# A helical minibinder against a Flavobacteriales HEAT repeat protein

A tryptophan on one helix of the target, a HEAT repeat domain-containing protein from Flavobacteriales, was the landmark of the binding site. Around it lay a largely helical surface that mixed phenylalanines and a methionine with several glutamates. The starting design was a 72-residue minibinder that laid two helices against this surface.

Target sequence: MSKHILGLTSKEDGVVSKALRTIHDKGTQASIRPLLEAFAARKDDALREEMLGMLSSMKLSAAEDIFLEALSDPKLAHVAGDILQCLWSCGFMCDGRLALVVEVACQGDFKQAMEGATLLEQVETVQDEKDLLEAQVIVGEAMGDASKKGIAPFLEGMKAHLAMLQDTLM

Starting binder sequence: DERRIAALLKYIDNLIAILERVREMRAEHGDDDEVKFMDRHIERLEEAIERLEEAVAELEEELRRERRRRRR

This is the structural model for those sequences.
């Protein structure tokens, strides 16, 4: 394990800050999951915001699959909205994983649903009709669920966008 | 190259449209917690748009340098 990855979990802010600079300058795809885990475990402070900023501007294409896998990890469920933010902020289209995106959005609170809707609305084309149909079922079930009326504007937006994507298949 | 530039410009246009919708929702909203989330979301959209616009400018400059080299 690299020295800078170990520094991410230090109790000393100076050590964490130095680790972040090293990852910024020399980070590889091996740095991404540890950085995400450090962010998820950290107190709400300026270094946590710096971690999110770095995750949200990843240029490595390997980050897409790492973030998508993290959406299914129950240990990271409390930061699922932030992971959705990282996906759209990095410019990832999440091809073939629309059902996962809408499922996570629909299970969440206001913030998580907003992040998921922002991500879904970036998707321009659909390659997997089954994924699209599954996403539509998930949104439709959430719209019929009275406990989810607090996220209704995002459900309506996602439903409309999925319908537009369905038209591109025809 | 030109395909990458076009894809980024489309992505930026989509983020701008989302930004305008969140601003409209924000202007009509009264719930303090949801307002905080929307204000933060607007900020993050603005930051992402700015970063992507910088990336486009860098790619456009690279393309111009390549075209100048080919003419010589």
């Amino acid at each position: 394990m690299s020295k800078h990855i170990l520094g991410l979990t230090s109790k000393e802010d100076g050590v964490v800050s130095k680790a972040l600079r090293t990852i910024h300058d020399k980070g590889t795809q091996a740095s991404i999951r540890p950085l995400l885990e450090a962010f998820a475990a950290r107190k709400d402070d300026a270094l946590r915001e710096e971690m999110l900023g770095m995750l949200s501007s990843m240029k490595l294409s390997a980050a897409e699959d790492i973030f998508l896998e993290a959406l299914s990890d129950p240990k990271l469920a409390h930061v699922a909205g932030d992971i959705l933010q990282c996906l759209w902020s990095c410019g990832f289209m999440c091809d073939g994983r629309l059902a996962l995106v809408v499922e996570v959005a629909c299970q969440g609170d206001f913030k998580q649903a907003m992040e998921g809707a922002t991500l879904l609305e970036q998707v321009e084309t659909v390659q997997d009709e089954k994924d699209l149909l599954e996403a539509q079922v998930i949104v439709g079930e959430a719209m019929g669920d009275a406990s989810k009326k607090g996220i209704a504007p995002f459900l309506e937006g996602m439903k409309a966008h999925l319908a537009m994507l369905q038209d591109t298949l025809m | 190259d030109e395909r990458r530039i076009a894809a980024l410009l489309k992505y930026i246009d989509n983020l701008i449209a989302i930004l305008e919708r969140v601003r409209e929702m924000r202007a009509e909203h009264g719930d303090d917690d949801e307002v905080k989330f929307m204000d933060r979301h607007i900020e993050r959209l603005e930051e992402a748009i700015e970063r992507l616009e910088e990336a486009v400018a860098e790619l456009e400059e690279e393309l111009r340098r390549e075209r100048r080299r080919r003419r010589r």

All structures and binding outcomes described here were computed predictions, not measurements. Each mutant was built on, and compared with, the best design up to that point, called the template.

In the starting model, the binder's Y11, L15, H41 and L45 gathered around the target's W88. Helix 1 of the binder ran past the target's E124, Q122 and E121 to F154. Helix 2 covered the target's F110, passed E49 and reached S57 and S89.

## The aromatic surface at F110, F154 and W88

The M38W mutant was predicted to bind the target far worse. In the template, the binder's M38, on helix 2, rested against the target's F110. With tryptophan there, the binder could not be placed reliably. The rigid indole was probably too large for a space that had accommodated a flexible methionine.

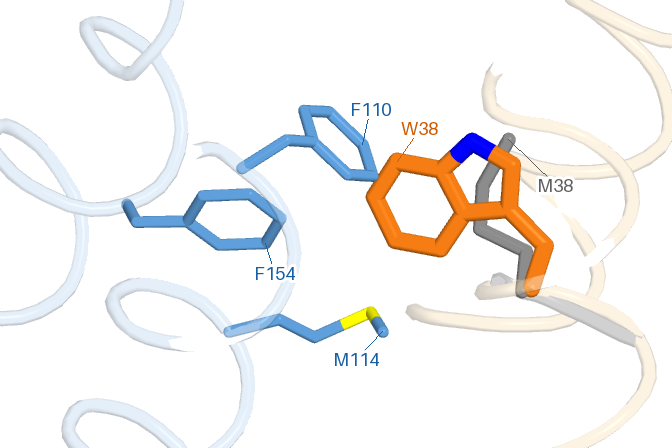
M38W laid onto the template's pose near the target's F110, M114 and F154, with the old side chain in gray, the new one in orange and target residues in blue. Only one of the repeated predictions is pictured each time, with dashes for its possible hydrogen bonds; a bond that most other predictions lack is treated as absent in the text.

For the binder carrying M25F, the predicted association was strongly disfavored relative to the template. M25, on helix 1, had lain against the target's F154, and the mutant yielded no dependable binding mode. Two phenyl rings can pack well together, but this one may have been unable to adapt to its neighbor as methionine did.

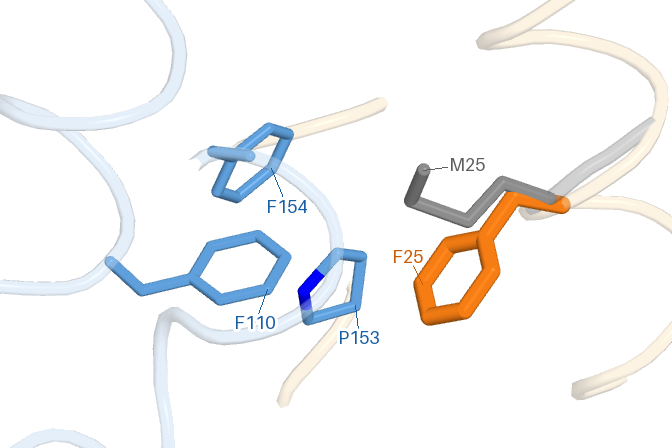
M25F laid onto the template's pose near the target's F110, P153 and F154.

M38L made the binder bind better in the prediction, and this mutant became the template. Leucine touched the target's F110 just as methionine had, so the contacts alone did not explain the gain. It is similar in size but has fewer rotatable bonds, and may have filled the space at a lower cost in flexibility.

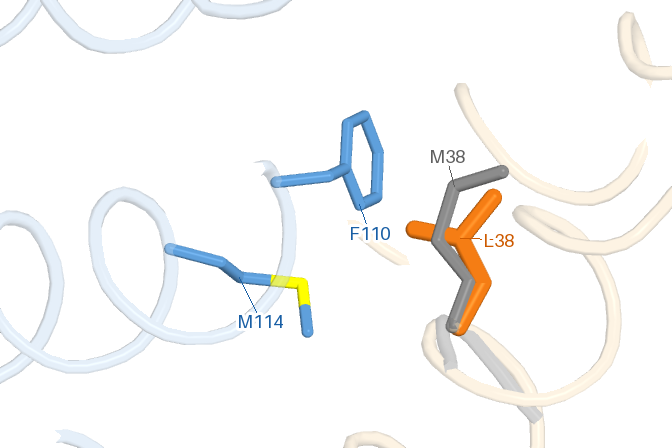
M38L beside the target's F110 and M114.

The modelled interaction between the target and the L45K mutant suffered severely. L45, on helix 2, had provided a nonpolar surface for the target's W88, and with lysine the placement of the binder became uncertain. A likely cause was the introduction of a charged group, which prefers water, into a hydrophobic contact.

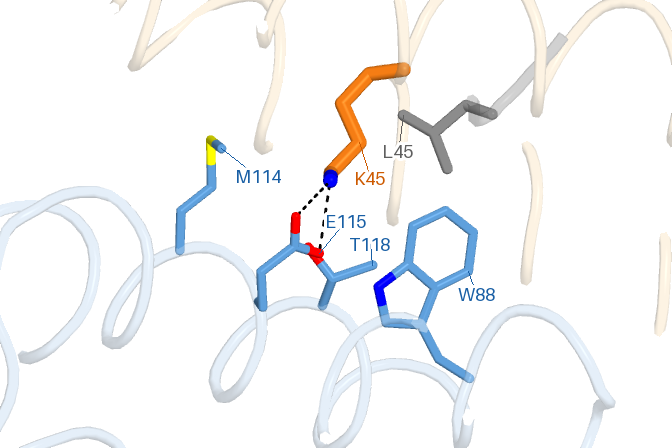
L45K with the target's W88, M114, E115 and T118.

Relative to the template, F37W produced a much poorer predicted binder. The ring of F37, on helix 2, had sat against the target's F110 and K111, whereas the mutant had no trustworthy pose. Aromatic character was preserved, which pointed to the extra bulk or different shape of tryptophan as the problem.

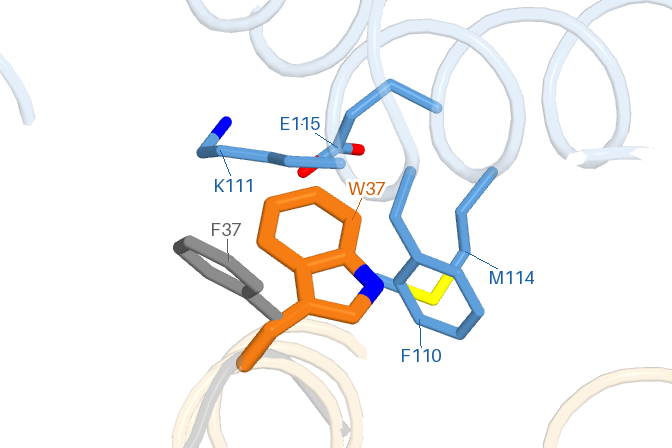
F37W laid onto the template's pose near the target's F110, K111, M114 and E115.

Between L45F and the template, the predicted advantage went to the template by a wide margin. The leucine contact with the target's W88 again gave way to an ill-defined complex. Since both lysine and phenylalanine fared badly, position 45 appeared to need a compact aliphatic shape as well as hydrophobicity.

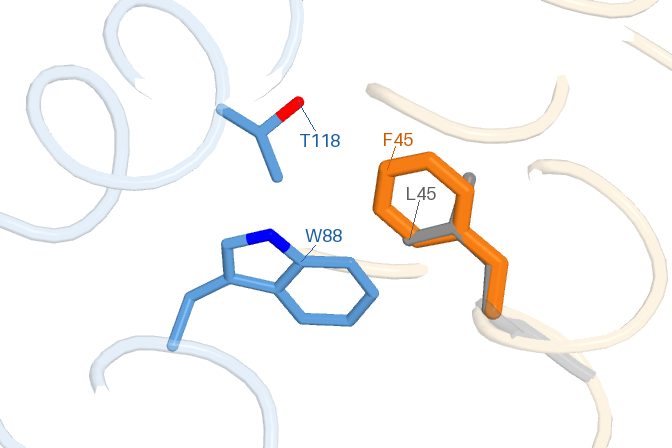
L45F laid onto the template's pose near the target's W88 and T118.

## Helix 1 near E124 and W88

The K10H mutant was predicted to bind worse. The binder's K10 had lain along the target's E124 and formed a salt bridge with it. Histidine kept the contact but offered a hydrogen bond instead, and its mostly neutral ring was probably a weaker partner for the carboxylate. The binder's I18 gained contact with the target's Q122, while L15 lost it and Y11 lost a hydrogen bond to the backbone of the target's F92.

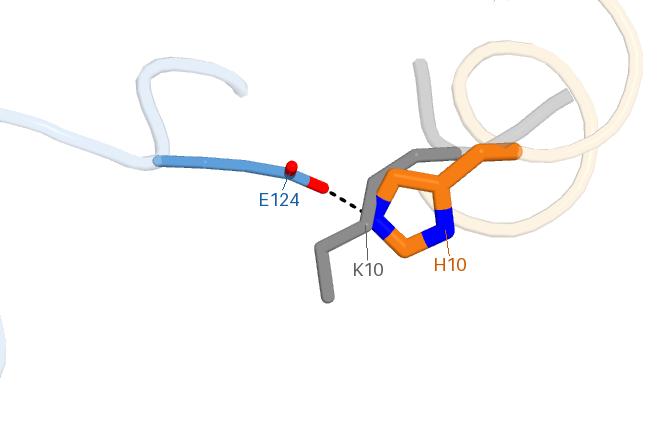
K10H beside the target's E124.

With Y11I, the computed association was heavily disfavored. In the template, the binder's Y11 hydrogen-bonded to the backbone of the target's W88 and F92 and lay against G91, F92, M93 and Q122. Isoleucine, shorter and without a hydroxyl, only grazed Q122. The binder's N14 gained contact with Q122, including a backbone hydrogen bond, but L15 lost touch with that residue and R51 lost its hydrogen bond to the backbone of the target's S56. Tyrosine seemed to act as an anchor through both its reach and its polar tip.

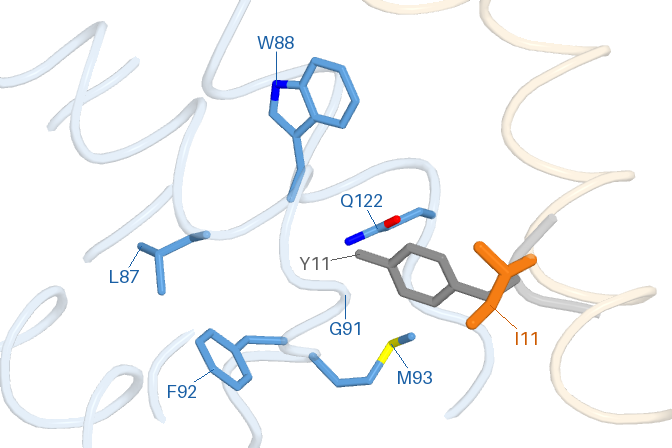
Y11I with the target's W88, G91, F92, M93 and Q122.

## The patch at F110 and F154

L38Y weakened predicted binding. The binder adopted a different pose, in which residue 38 left the target's F110 and instead touched and hydrogen-bonded to E124. That bond belonged to a rearranged complex and was not an addition to the existing interface. Together with the tryptophan result, this suggested that large aromatic rings did not fit at position 38.

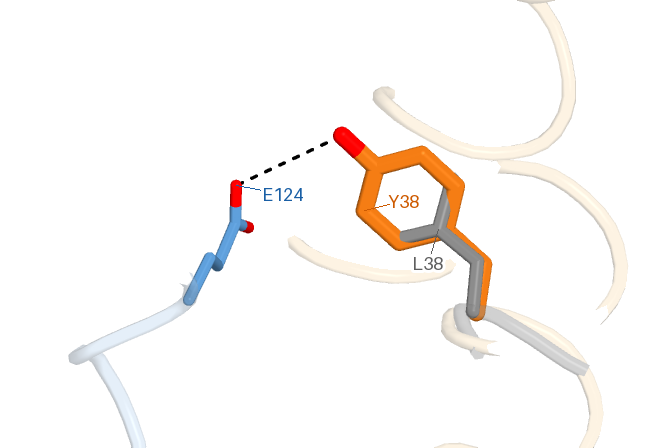
L38Y near the target's E124, with the old binder laid onto the new pose.

The predicted interaction also suffered in the M25E+L38M mutant. The binder's M38 still met the target's F110, but E25 made no lasting contact where methionine had covered F154. The hydrogen bond from the binder's Y11 to the target's F92 backbone disappeared too. Glutamate is a poor partner for a phenyl ring, but L38M reversed an earlier gain, so the decline could not be assigned to M25E alone.

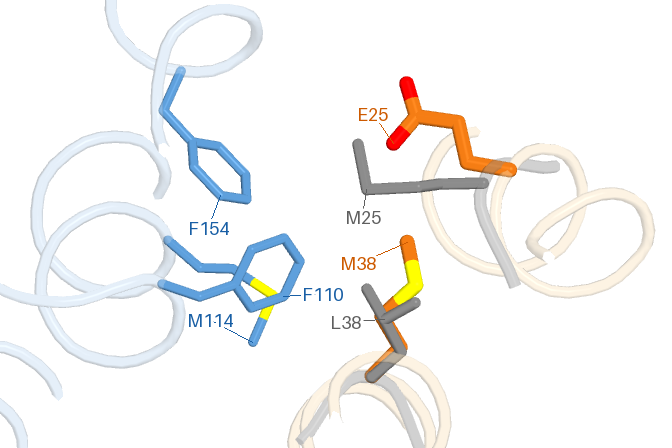
M25E+L38M with the target's F110, M114 and F154.

## Helix 2 and the acidic rim

Compared with the template, R44D gave a better predicted binder, and it was carried forward. The binder's R44 had formed a salt bridge with the target's E49 and leaned on Q85 and W88. Aspartate gave up the salt bridge, kept contact with W88 and hydrogen-bonded to Q85, although it sat close to the like charge of the target's E115. Simple charge pairing would have suggested the opposite outcome. The short side chain and its hydrogen bond may have suited this spot better, particularly as the binder's R40 could also pair with E49.

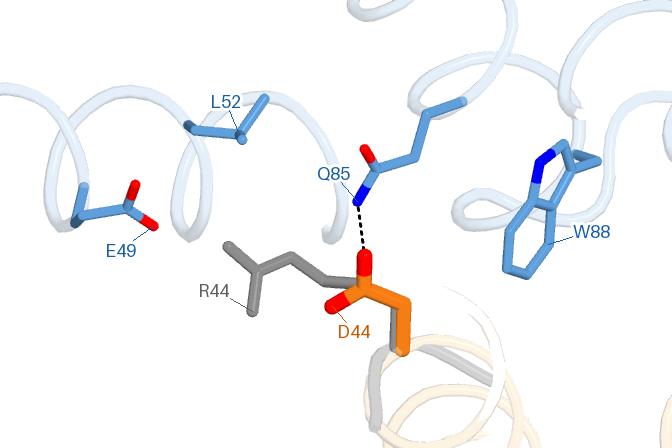
R44D with the target's E49, L52, Q85 and W88.

In the comparison of H41Q with the template, the prediction overwhelmingly favored the template. H41, in the middle of the interface on helix 2, had nestled among the target's W88, M114, E115 and T118 and hydrogen-bonded to T118. The mutant took a different pose, with Q41 against the target's F110. Glutamine can also form hydrogen bonds, so the flat imidazole ring and its particular geometry were probably what held this position in place.

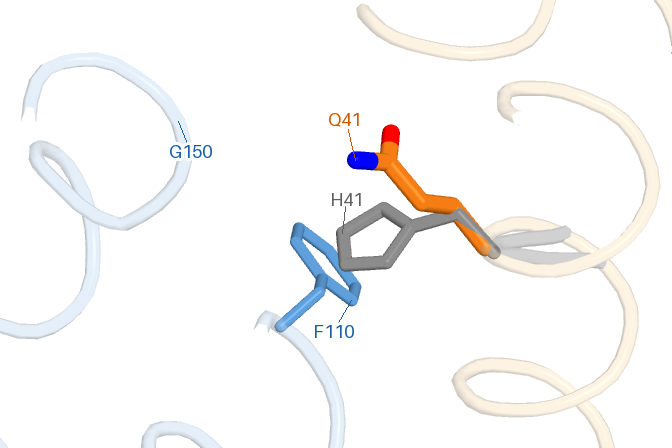
H41Q near the target's F110 and G150, with the old binder laid onto the new pose.

The L52T+A55E mutant was predicted to bind better and became the template. Neither of these helix 2 positions had a persistent target contact before or after the change. Elsewhere, the binder's Y11 exchanged its hydrogen bond to the target's F92 backbone for one to the S89 backbone and lost contact with F92 and M93, while N14 came against the target's Q122. These shifts did not clearly explain the gain, and neither mutation was tested alone.

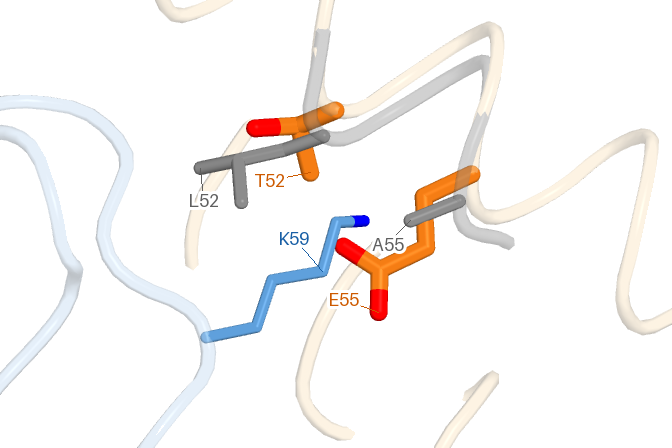
L52T+A55E shown with the target's K59.

For the binder carrying F37L, the predicted association was on par with the template, which was retained. Leucine met the target's F110 and K111 as phenylalanine had. Position 37 therefore seemed to need a hydrophobic side chain smaller than tryptophan, but not necessarily an aromatic one.

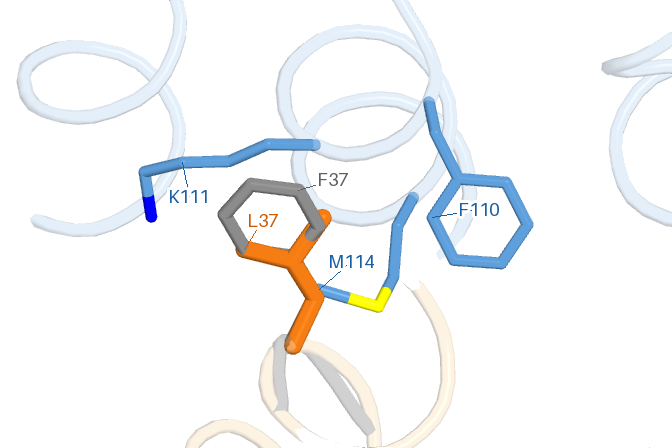
F37L with the target's F110, K111 and M114.

R21E left predicted binding essentially unchanged, and the template was again kept. On helix 1, the binder's R21 had formed a salt bridge with the target's E121, and glutamate put a like charge there instead. The tolerance of this reversal suggested that the pair contributed little, perhaps because water screened it.

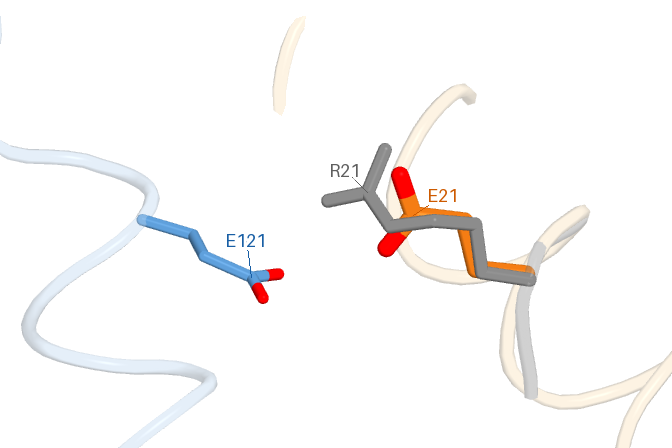
R21E beside the target's E121.

## What the target favored

The best design carried M38L+R44D+L52T+A55E. It was predicted to bind far better than the starting design, and its interface was modelled with confidence.

Final binder sequence: DERRIAALLKYIDNLIAILERVREMRAEHGDDDEVKFLDRHIEDLEEAIERTEEEVAELEEELRRERRRRRR

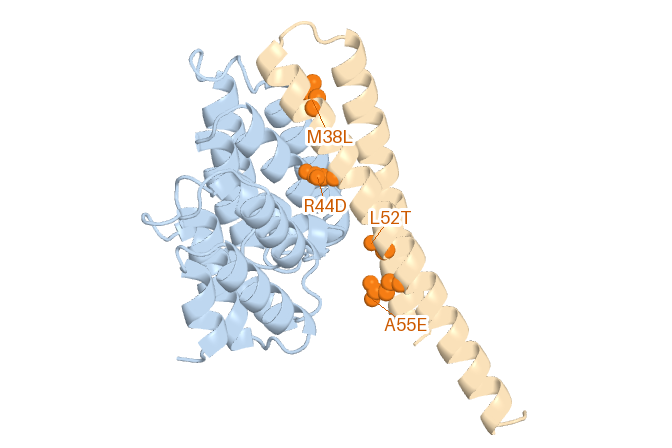
The final complex, with the target in pale blue, the binder in pale orange and the side chains that differ from the start as orange spheres.

Around the target's W88, the predictions favored a tyrosine at binder position 11 to reach the target backbone, a histidine at 41 to hydrogen-bond with T118, and a leucine at 45. On the F110 and F154 patch, they favored hydrophobic side chains of moderate size: leucine at 38, phenylalanine or leucine at 37, and methionine at 25.

Charge preferences were local. Lysine at binder position 10 was preferred to histidine opposite the target's E124, aspartate at 44 was preferred to arginine beside Q85, and position 21 accepted either charge. Threonine at 52 and glutamate at 55 were favored as a pair, without direct contact. The predictions argued most strongly against larger aromatic side chains at 25, 37, 38 and 45, a lysine at 45, and the loss of the ring at 11 or 41.